The surface this nanobody covers is built mostly from beta strands, with a hydrophobic patch of methionine, phenylalanine and leucine side chains, an exposed strand edge and a loop bearing a positive charge. It belongs to a DUF2917 domain-containing protein from Alcaligenaceae.

Target sequence: MSFRLAGRSTMLLRRASGLRIVCHVGTLWVSEYRQPDDSVLHAGEAITVGSDRDVVLSGLPDAQVALIQVAGAP

Starting nanobody: QLQLVESGGGLVQAGGSMRLSCAASGSISNYVMGWHRQAPGKQRELVAAIVGRAEIYDDSVKGRFTISRDNTKNTVYLQMNSLKVEDTAVYYCARHRMNGGRYYTYWGQGTQVTVSS

Computed backbone of the complex, before any changes:
């Protein structure tokens, strides 16, 4: 699934352990609930969510984002 | 062809609740399922999606809307609580797939949700 974050738009991810988040265009801010360090993804960068804690995604100021289910990850 | 049929829309007062259903004619278990909405004069926007166990919500609906699915019934649900007038839109069920670097989306016909003050 792919979508755009623009302006003040944010997305909440819940129970997303094992989900791969890809920044295709722009810059993406990734904040995990109770994680002290945020991640900033530039175009072409990705992370895999490591826990089921809530994650907030927002553009800095805009991003094109893809979410990919990683098959077979326990 | 895959068919997605939304139901459960209608009129509701602000502060009320409504549950939308999306019945699929085929399996949904390995797909990203989503609810999108389109208000008059606006572009269709993502409201919520479910991929594996993960739930994705637009900021405007977090804490009020819950997406869920029943893979045995090939059905996706959107529970909408604390409804606001700005939630008024046609709501579309969608099945999303990425294949060969391309995104493919199948859309339902939509169901109207109208929230009155």
């Amino acid at each position: 699934m792919s979508f755009r974050l623009a302006g003040r738009s944010t997305m909440l991810l819940r129970r997303a352990s094992g989900l791969r988040i890809v920044c295709h265009v722009g810059t993406l801010w990734v904040s995990e609930y109770r994680q002290p360090d945020d991640s900033v993804l530039h175009a072409g960068e990705a992370i895999t969510v490591g826990s089921d804690r809530d994650v907030v995604l927002s553009g800095l100021p805009d991003a094109q984002v893809a979410l990919i289910q990683v098959a077979g990850a326990p | 062809q895959l068919q997605l049929v939304e139901s459960g829309g209608g009129l509701v007062q602000a502060g009320g609740s409504m549950r939308l259903s999306c019945a699929a004619s085929g399996s949904i278990s390995n797909y990203v399922m989503g609810w999108h909405r389109q208000a008059p004069g606006k572009q269709r926007e993502l409201v919520a999606a479910i991929v594996g166990r993960a739930e994705i919500y637009d900021d405007s609906v977090k804490g009020r809307f819950t997406i869920s699915r029943d893979n045995t019934k090939n059905t996706v649900y959107l529970q909408m609580n604390s409804l606001k007038v700005e939630d008024t839109a046609v709501y579309y069920c969608a099945r999303h797939r990425m294949n060969g670097g391309r995104y493919y989306t199948y859309w339902g016909q939509g169901t109207q949700v109208t929230v009155s003050s």

All structures and effects here come from computational prediction, and none has been measured in a lab. Residues are numbered sequentially along each chain, without an antibody numbering scheme.

In the starting model, binder Glu55, Tyr57 and Asp59 form backbone hydrogen bonds with target Arg14, Leu12 and Thr10, respectively, much as neighbouring strands do in a sheet. Binder Leu46 and Ile56 cover hydrophobic side chains, and residues from all three CDRs gather around target Met1. Each trial mutates the parent sequence, meaning the best design so far, and is compared with it.

Trial 1 puts glutamate in place of Asp58, a CDR2 residue resting against target Met11. Predicted binding is about the same, so the parent sequence stays. Glu58 also lies against Met11, which suggests that this contact is indifferent to an extra methylene in the acidic side chain.

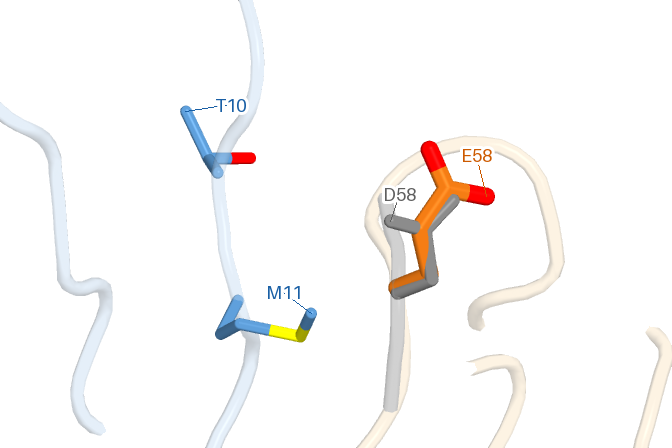
Glutamate (orange) in place of binder Asp58 (gray), with target Thr10 and Met11 in blue. The close-ups each come from a single predicted structure, whose polar contacts are dashed; the text counts only contacts that most of the models share.

Trial 2 tests tyrosine in place of Ala54 in CDR2, where the alanine touches Ala16 in the target's loop. Computed binding goes down, and alanine is retained. The variant cannot be placed reliably on the target, so its contacts are unknown. One plausible reading is that the ring needs more room than the loop leaves.

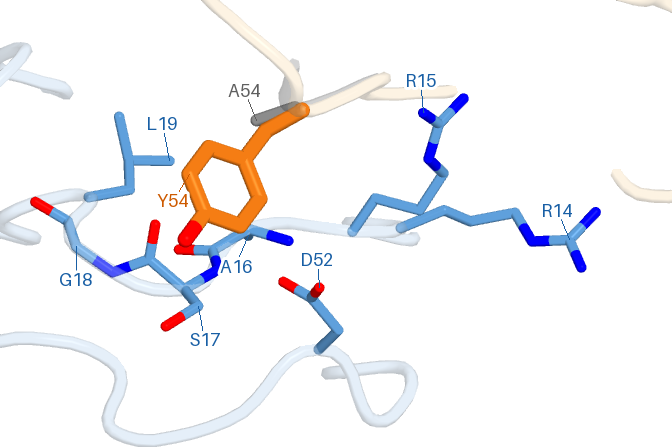
Tyrosine in place of binder Ala54, overlaid on the parent's pose beside target Arg14 through Leu19 and Asp52.

In trial 3, lysine goes in place of Arg53. This CDR2 arginine forms a salt bridge with target Asp52 while sitting near the like charge of target Arg15. There is no real change in predicted binding, and the mutation is set aside. Lysine keeps the salt bridge and no longer comes close to Arg15, so relieving that possible repulsion seems to be worth little.

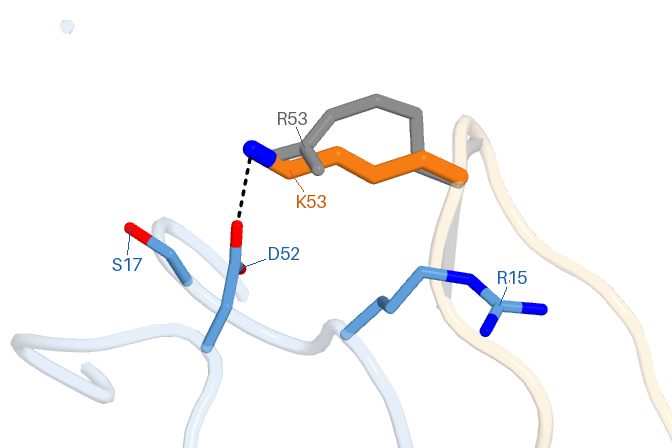
Lysine in place of binder Arg53, near target Arg15, Ser17 and Asp52.

Trial 4 has tyrosine in place of Glu55, the CDR2 residue that pairs with the backbone of target Arg14 and makes a salt bridge to Arg15. Computed binding holds level, leaving the parent sequence as it is. Tyrosine preserves the backbone bond and both lies against Arg15 and hydrogen bonds to it, perhaps making up for the salt bridge. Elsewhere, binder Val51 loses contact with target Gln69, and binder His96 with target Met1.

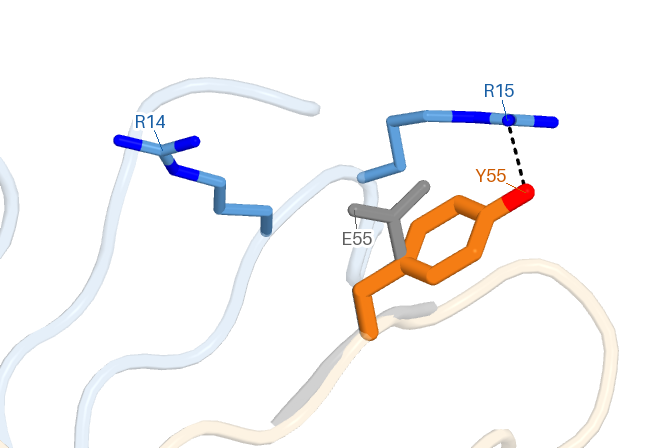
Tyrosine in place of binder Glu55, alongside target Arg14 and Arg15.

Trial 5 moves to CDR1, with tyrosine in place of Val32, which touches target Met1. Predicted binding is weaker, and the mutation is dropped. No dependable arrangement of the complex emerges. Since other binder side chains already surround Met1, crowding is a reasonable guess.

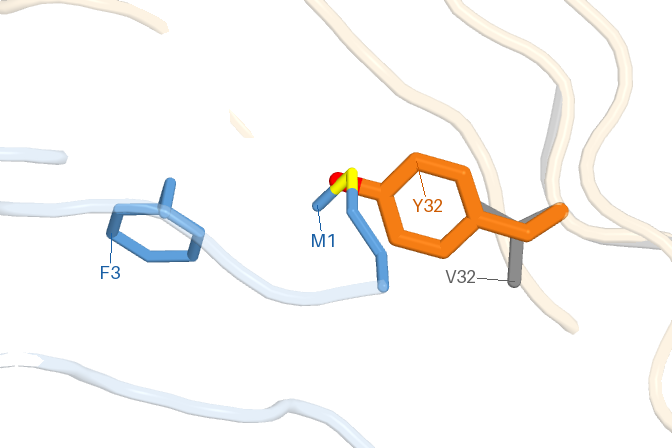
Tyrosine in place of binder Val32, superimposed on the parent's pose with target Met1 and Phe3.

Trial 6 places tryptophan in place of Tyr103 in CDR3. The tyrosine lies against target Met1 and Ser2 and hydrogen bonds to His24. Predicted binding is essentially unchanged, so tryptophan is not adopted. It keeps the Met1 and Ser2 contacts but lacks the His24 bond, while the backbone of binder Gly52 gains a hydrogen bond to target Gln69. Either the His24 bond contributes little or the new one offsets its loss.

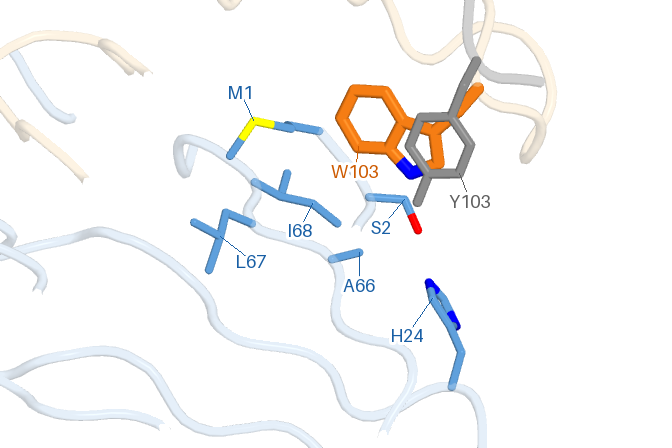
Tryptophan in place of binder Tyr103, with target Met1, Ser2, His24 and Ala66 through Ile68.

Trial 7 uses leucine in place of Val51, a CDR2 residue in contact with target Leu19 and Gln69. Computed binding goes down, and valine stays. The modelled complex is too uncertain to read contacts from. Both residues are hydrophobic, so leucine's greater length or different branching is the likelier cause.

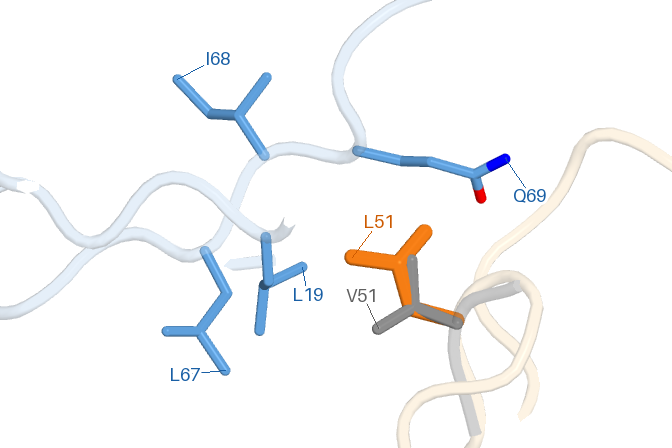
Leucine in place of binder Val51, near target Leu19, Leu67, Ile68 and Gln69.

Trial 8 puts aspartate in place of Tyr103, removing the CDR3 ring that touches target Met1 and Ser2 and bonds to His24. Predicted binding is much stronger, and this variant becomes the parent sequence. Asp103 still touches Met1 and Ser2 and now hydrogen bonds to the Ser2 backbone, while binder Asp58 loses contact with target Met11. A short carboxylate is a good acceptor for a backbone NH, so it may pin the beginning of the target chain in a way neither aromatic residue does.

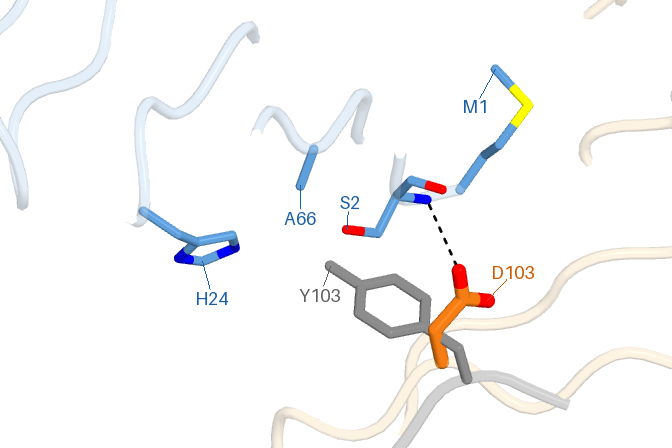
Aspartate in place of binder Tyr103, with target Met1, Ser2, His24 and Ala66.

Trial 9 tries methionine in place of Ala54, the CDR2 neighbour of target Ala16. Computed binding goes down sharply, and the parent sequence is kept. The prediction settles on no trustworthy binding mode. With a flexible side chain faring poorly as well as a rigid ring, size looks like the common problem.

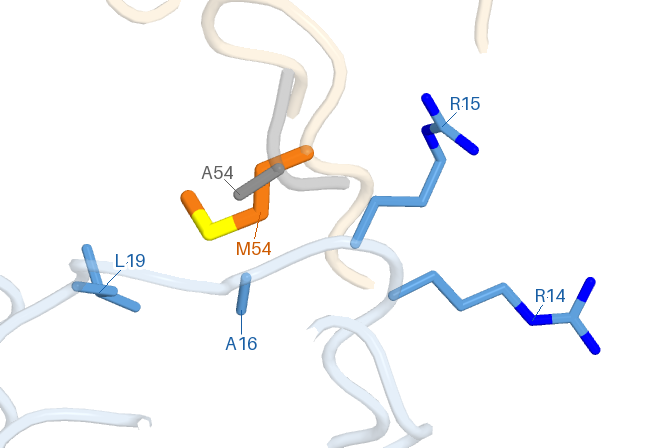
Methionine in place of binder Ala54, beside target Arg14, Arg15, Ala16 and Leu19.

In trial 10, threonine stands in place of Ser29, a CDR1 residue with no consistent contact on the target. Predicted binding stays about where it was, and serine remains. Threonine makes no lasting contact either, as might be expected for a conservative change away from the interface. Binder Asp58 touches target Met11 again, without evident benefit.

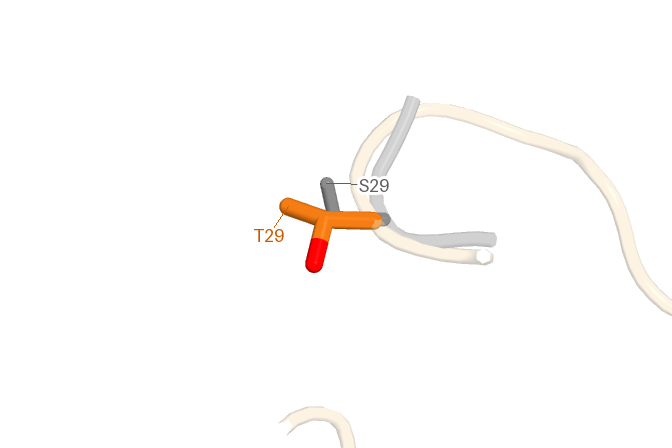
Threonine in place of binder Ser29, with no target residue near enough to be drawn.

Trial 11 introduces leucine in place of Ile56, the CDR2 side chain lying on target Met11, Leu13 and Leu67. Computed binding goes up, so Leu56 joins Asp103 in the parent sequence. Leucine holds those contacts and also reaches target Phe3. Binder Asp58 regains target Met11, while binder Val51 loses target Gln69. Leucine and isoleucine are isomers, so the gain probably reflects shape, with a branch farther from the backbone fitting this hydrophobic patch more fully.

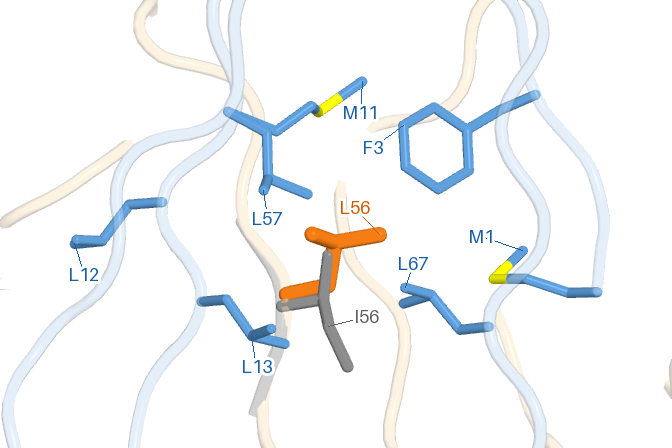
Leucine in place of binder Ile56, among target residues including Phe3, Met11, Leu13 and Leu67.

Trial 12 puts phenylalanine in place of Ala49, a CDR2 residue against target Met1. Predicted binding is far weaker, and the mutation is discarded. The ring still touches Met1, and binder Tyr57 picks up a contact with target Leu12. However, the binder's framework Leu46 loses target Met1 and Phe3, and its Asp58 loses target Met11. The added bulk appears to keep Leu46 from settling onto the hydrophobic patch.

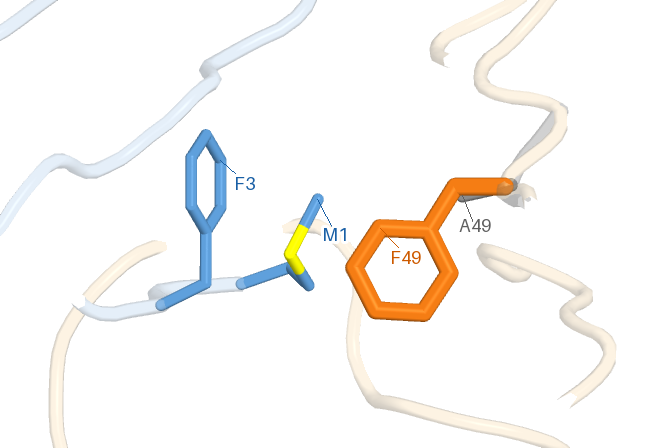
Phenylalanine in place of binder Ala49, next to target Met1 and Phe3.

Trial 13 tests valine in place of Asp103, the CDR3 residue hydrogen bonded to the backbone of target Ser2. Computed binding goes down steeply, so aspartate stays. Valine has no persistent contact with the target, and binder Val51 and Asp58 lose target Leu19 and Met11, respectively. Valine is roughly aspartate's size but its side chain cannot hydrogen bond, which argues that the polar, charged group matters here and that being smaller than tyrosine is not enough.

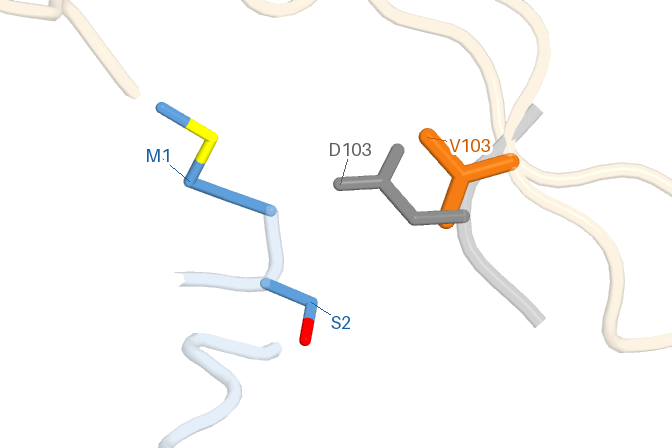
Valine in place of binder Asp103, with target Met1 and Ser2.

Trial 14 has lysine in place of Leu56, which extends from CDR2 onto target Phe3, Met11, Leu13 and Leu67. The result is much weaker predicted binding, and leucine is retained. No reliable complex is available to inspect, but burying a charged amine among nonpolar side chains is generally costly and would account for the drop.

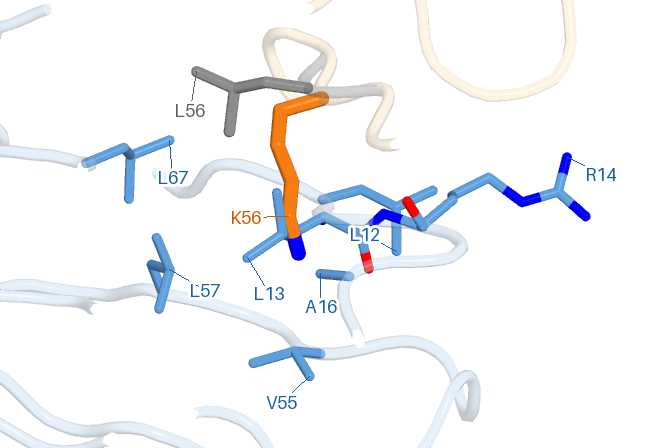
Lysine in place of binder Leu56, laid onto the parent's pose near target residues including Leu13, Val55, Leu57 and Leu67.

In trial 15, alanine goes in place of Val32, the CDR1 contact with target Met1. Predicted binding is stronger, and Ala32 is carried forward with Leu56 and Asp103. Alanine still touches Met1, and binder Val51 now reaches it too, although binder Asp58 loses target Met11 and binder Asp59 gives up a side-chain hydrogen bond with target Thr10. A smaller residue may let Met1 nestle closer to CDR2, which would also fit the poor showing of tyrosine here.

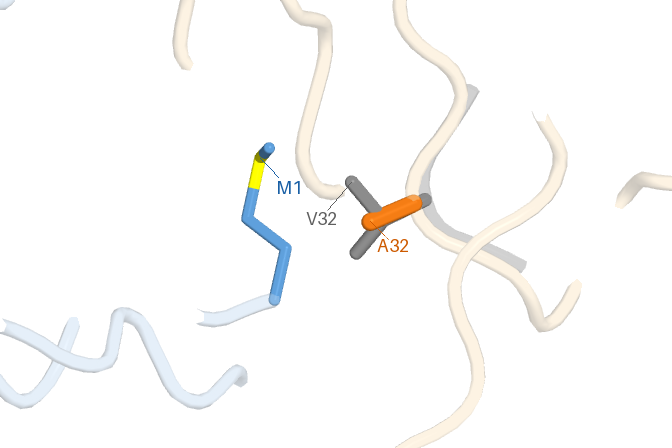
Alanine in place of binder Val32, beside target Met1.

Trial 16 puts tryptophan in place of Ala54, where CDR2 meets target Ala16. Computed binding goes down by a wide margin, and the parent sequence stands. Tryptophan spreads over target Ala16, Ser17, Gly18, Leu19 and Gln69 and hydrogen bonds to the Ser17 backbone. Binder Arg53 gains bonds to the backbone of target Arg15 and Ser17, and binder Glu55 now leans on target Arg14. However, Glu55 loses its salt bridge to Arg15, and binder Val51 loses target Leu19. The ring seems to find room by disturbing its neighbours, a cost the added contacts evidently do not repay.

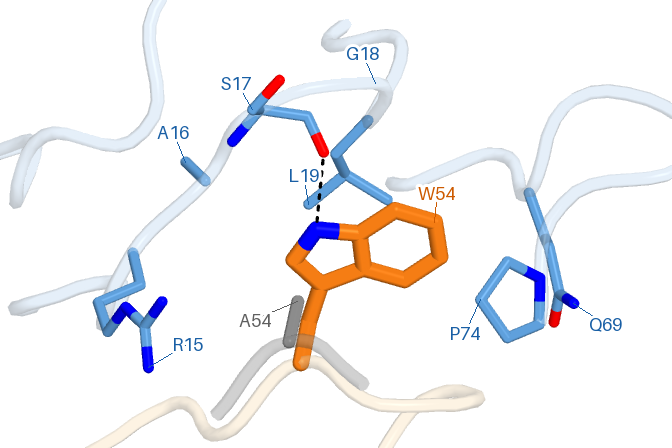
Tryptophan in place of binder Ala54, with target Arg15 through Leu19, Gln69 and Pro74.

The best design overall is the one from trial 15, with alanine in place of Val32, leucine in place of Ile56 and aspartate in place of Tyr103. Its predicted binding is much stronger than that of the starting nanobody, and its interface is modelled with confidence.

Final nanobody: QLQLVESGGGLVQAGGSMRLSCAASGSISNYAMGWHRQAPGKQRELVAAIVGRAELYDDSVKGRFTISRDNTKNTVYLQMNSLKVEDTAVYYCARHRMNGGRDYTYWGQGTQVTVSS

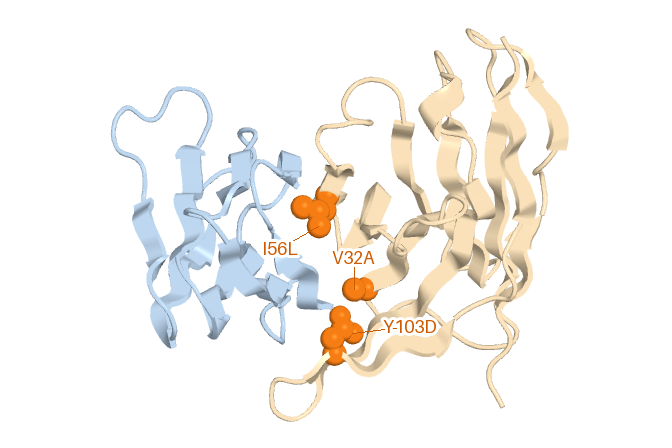
The whole final complex, with the target in pale blue, the binder in pale orange and the side chains that differ from the start as orange spheres.

For this target, the predictions favor a binder that pairs its backbone with target Thr10, Leu12 and Arg14 through positions 59, 57 and 55 and covers the adjoining hydrophobic patch. Leucine is the preferred residue of those tried at binder position 56, where it spans target Phe3, Met11, Leu13 and Leu67, with binder Leu46 sharing the patch. Around target Met1, they favor small side chains at binder positions 32 and 49, valine at 51, and an aspartate at 103 that can bond to the backbone of target Ser2.

The substitutions tried at binder positions 29, 53, 55 and 58 make little computed difference, so there may be some freedom there. What the predictions disfavor is bulk at 32 or 49, the longer leucine at 51, a positive charge at 56 and a nonpolar replacement for Asp103. Position 54 is best left small, since tyrosine, methionine and tryptophan all give weaker predicted binding than alanine against the target's loop.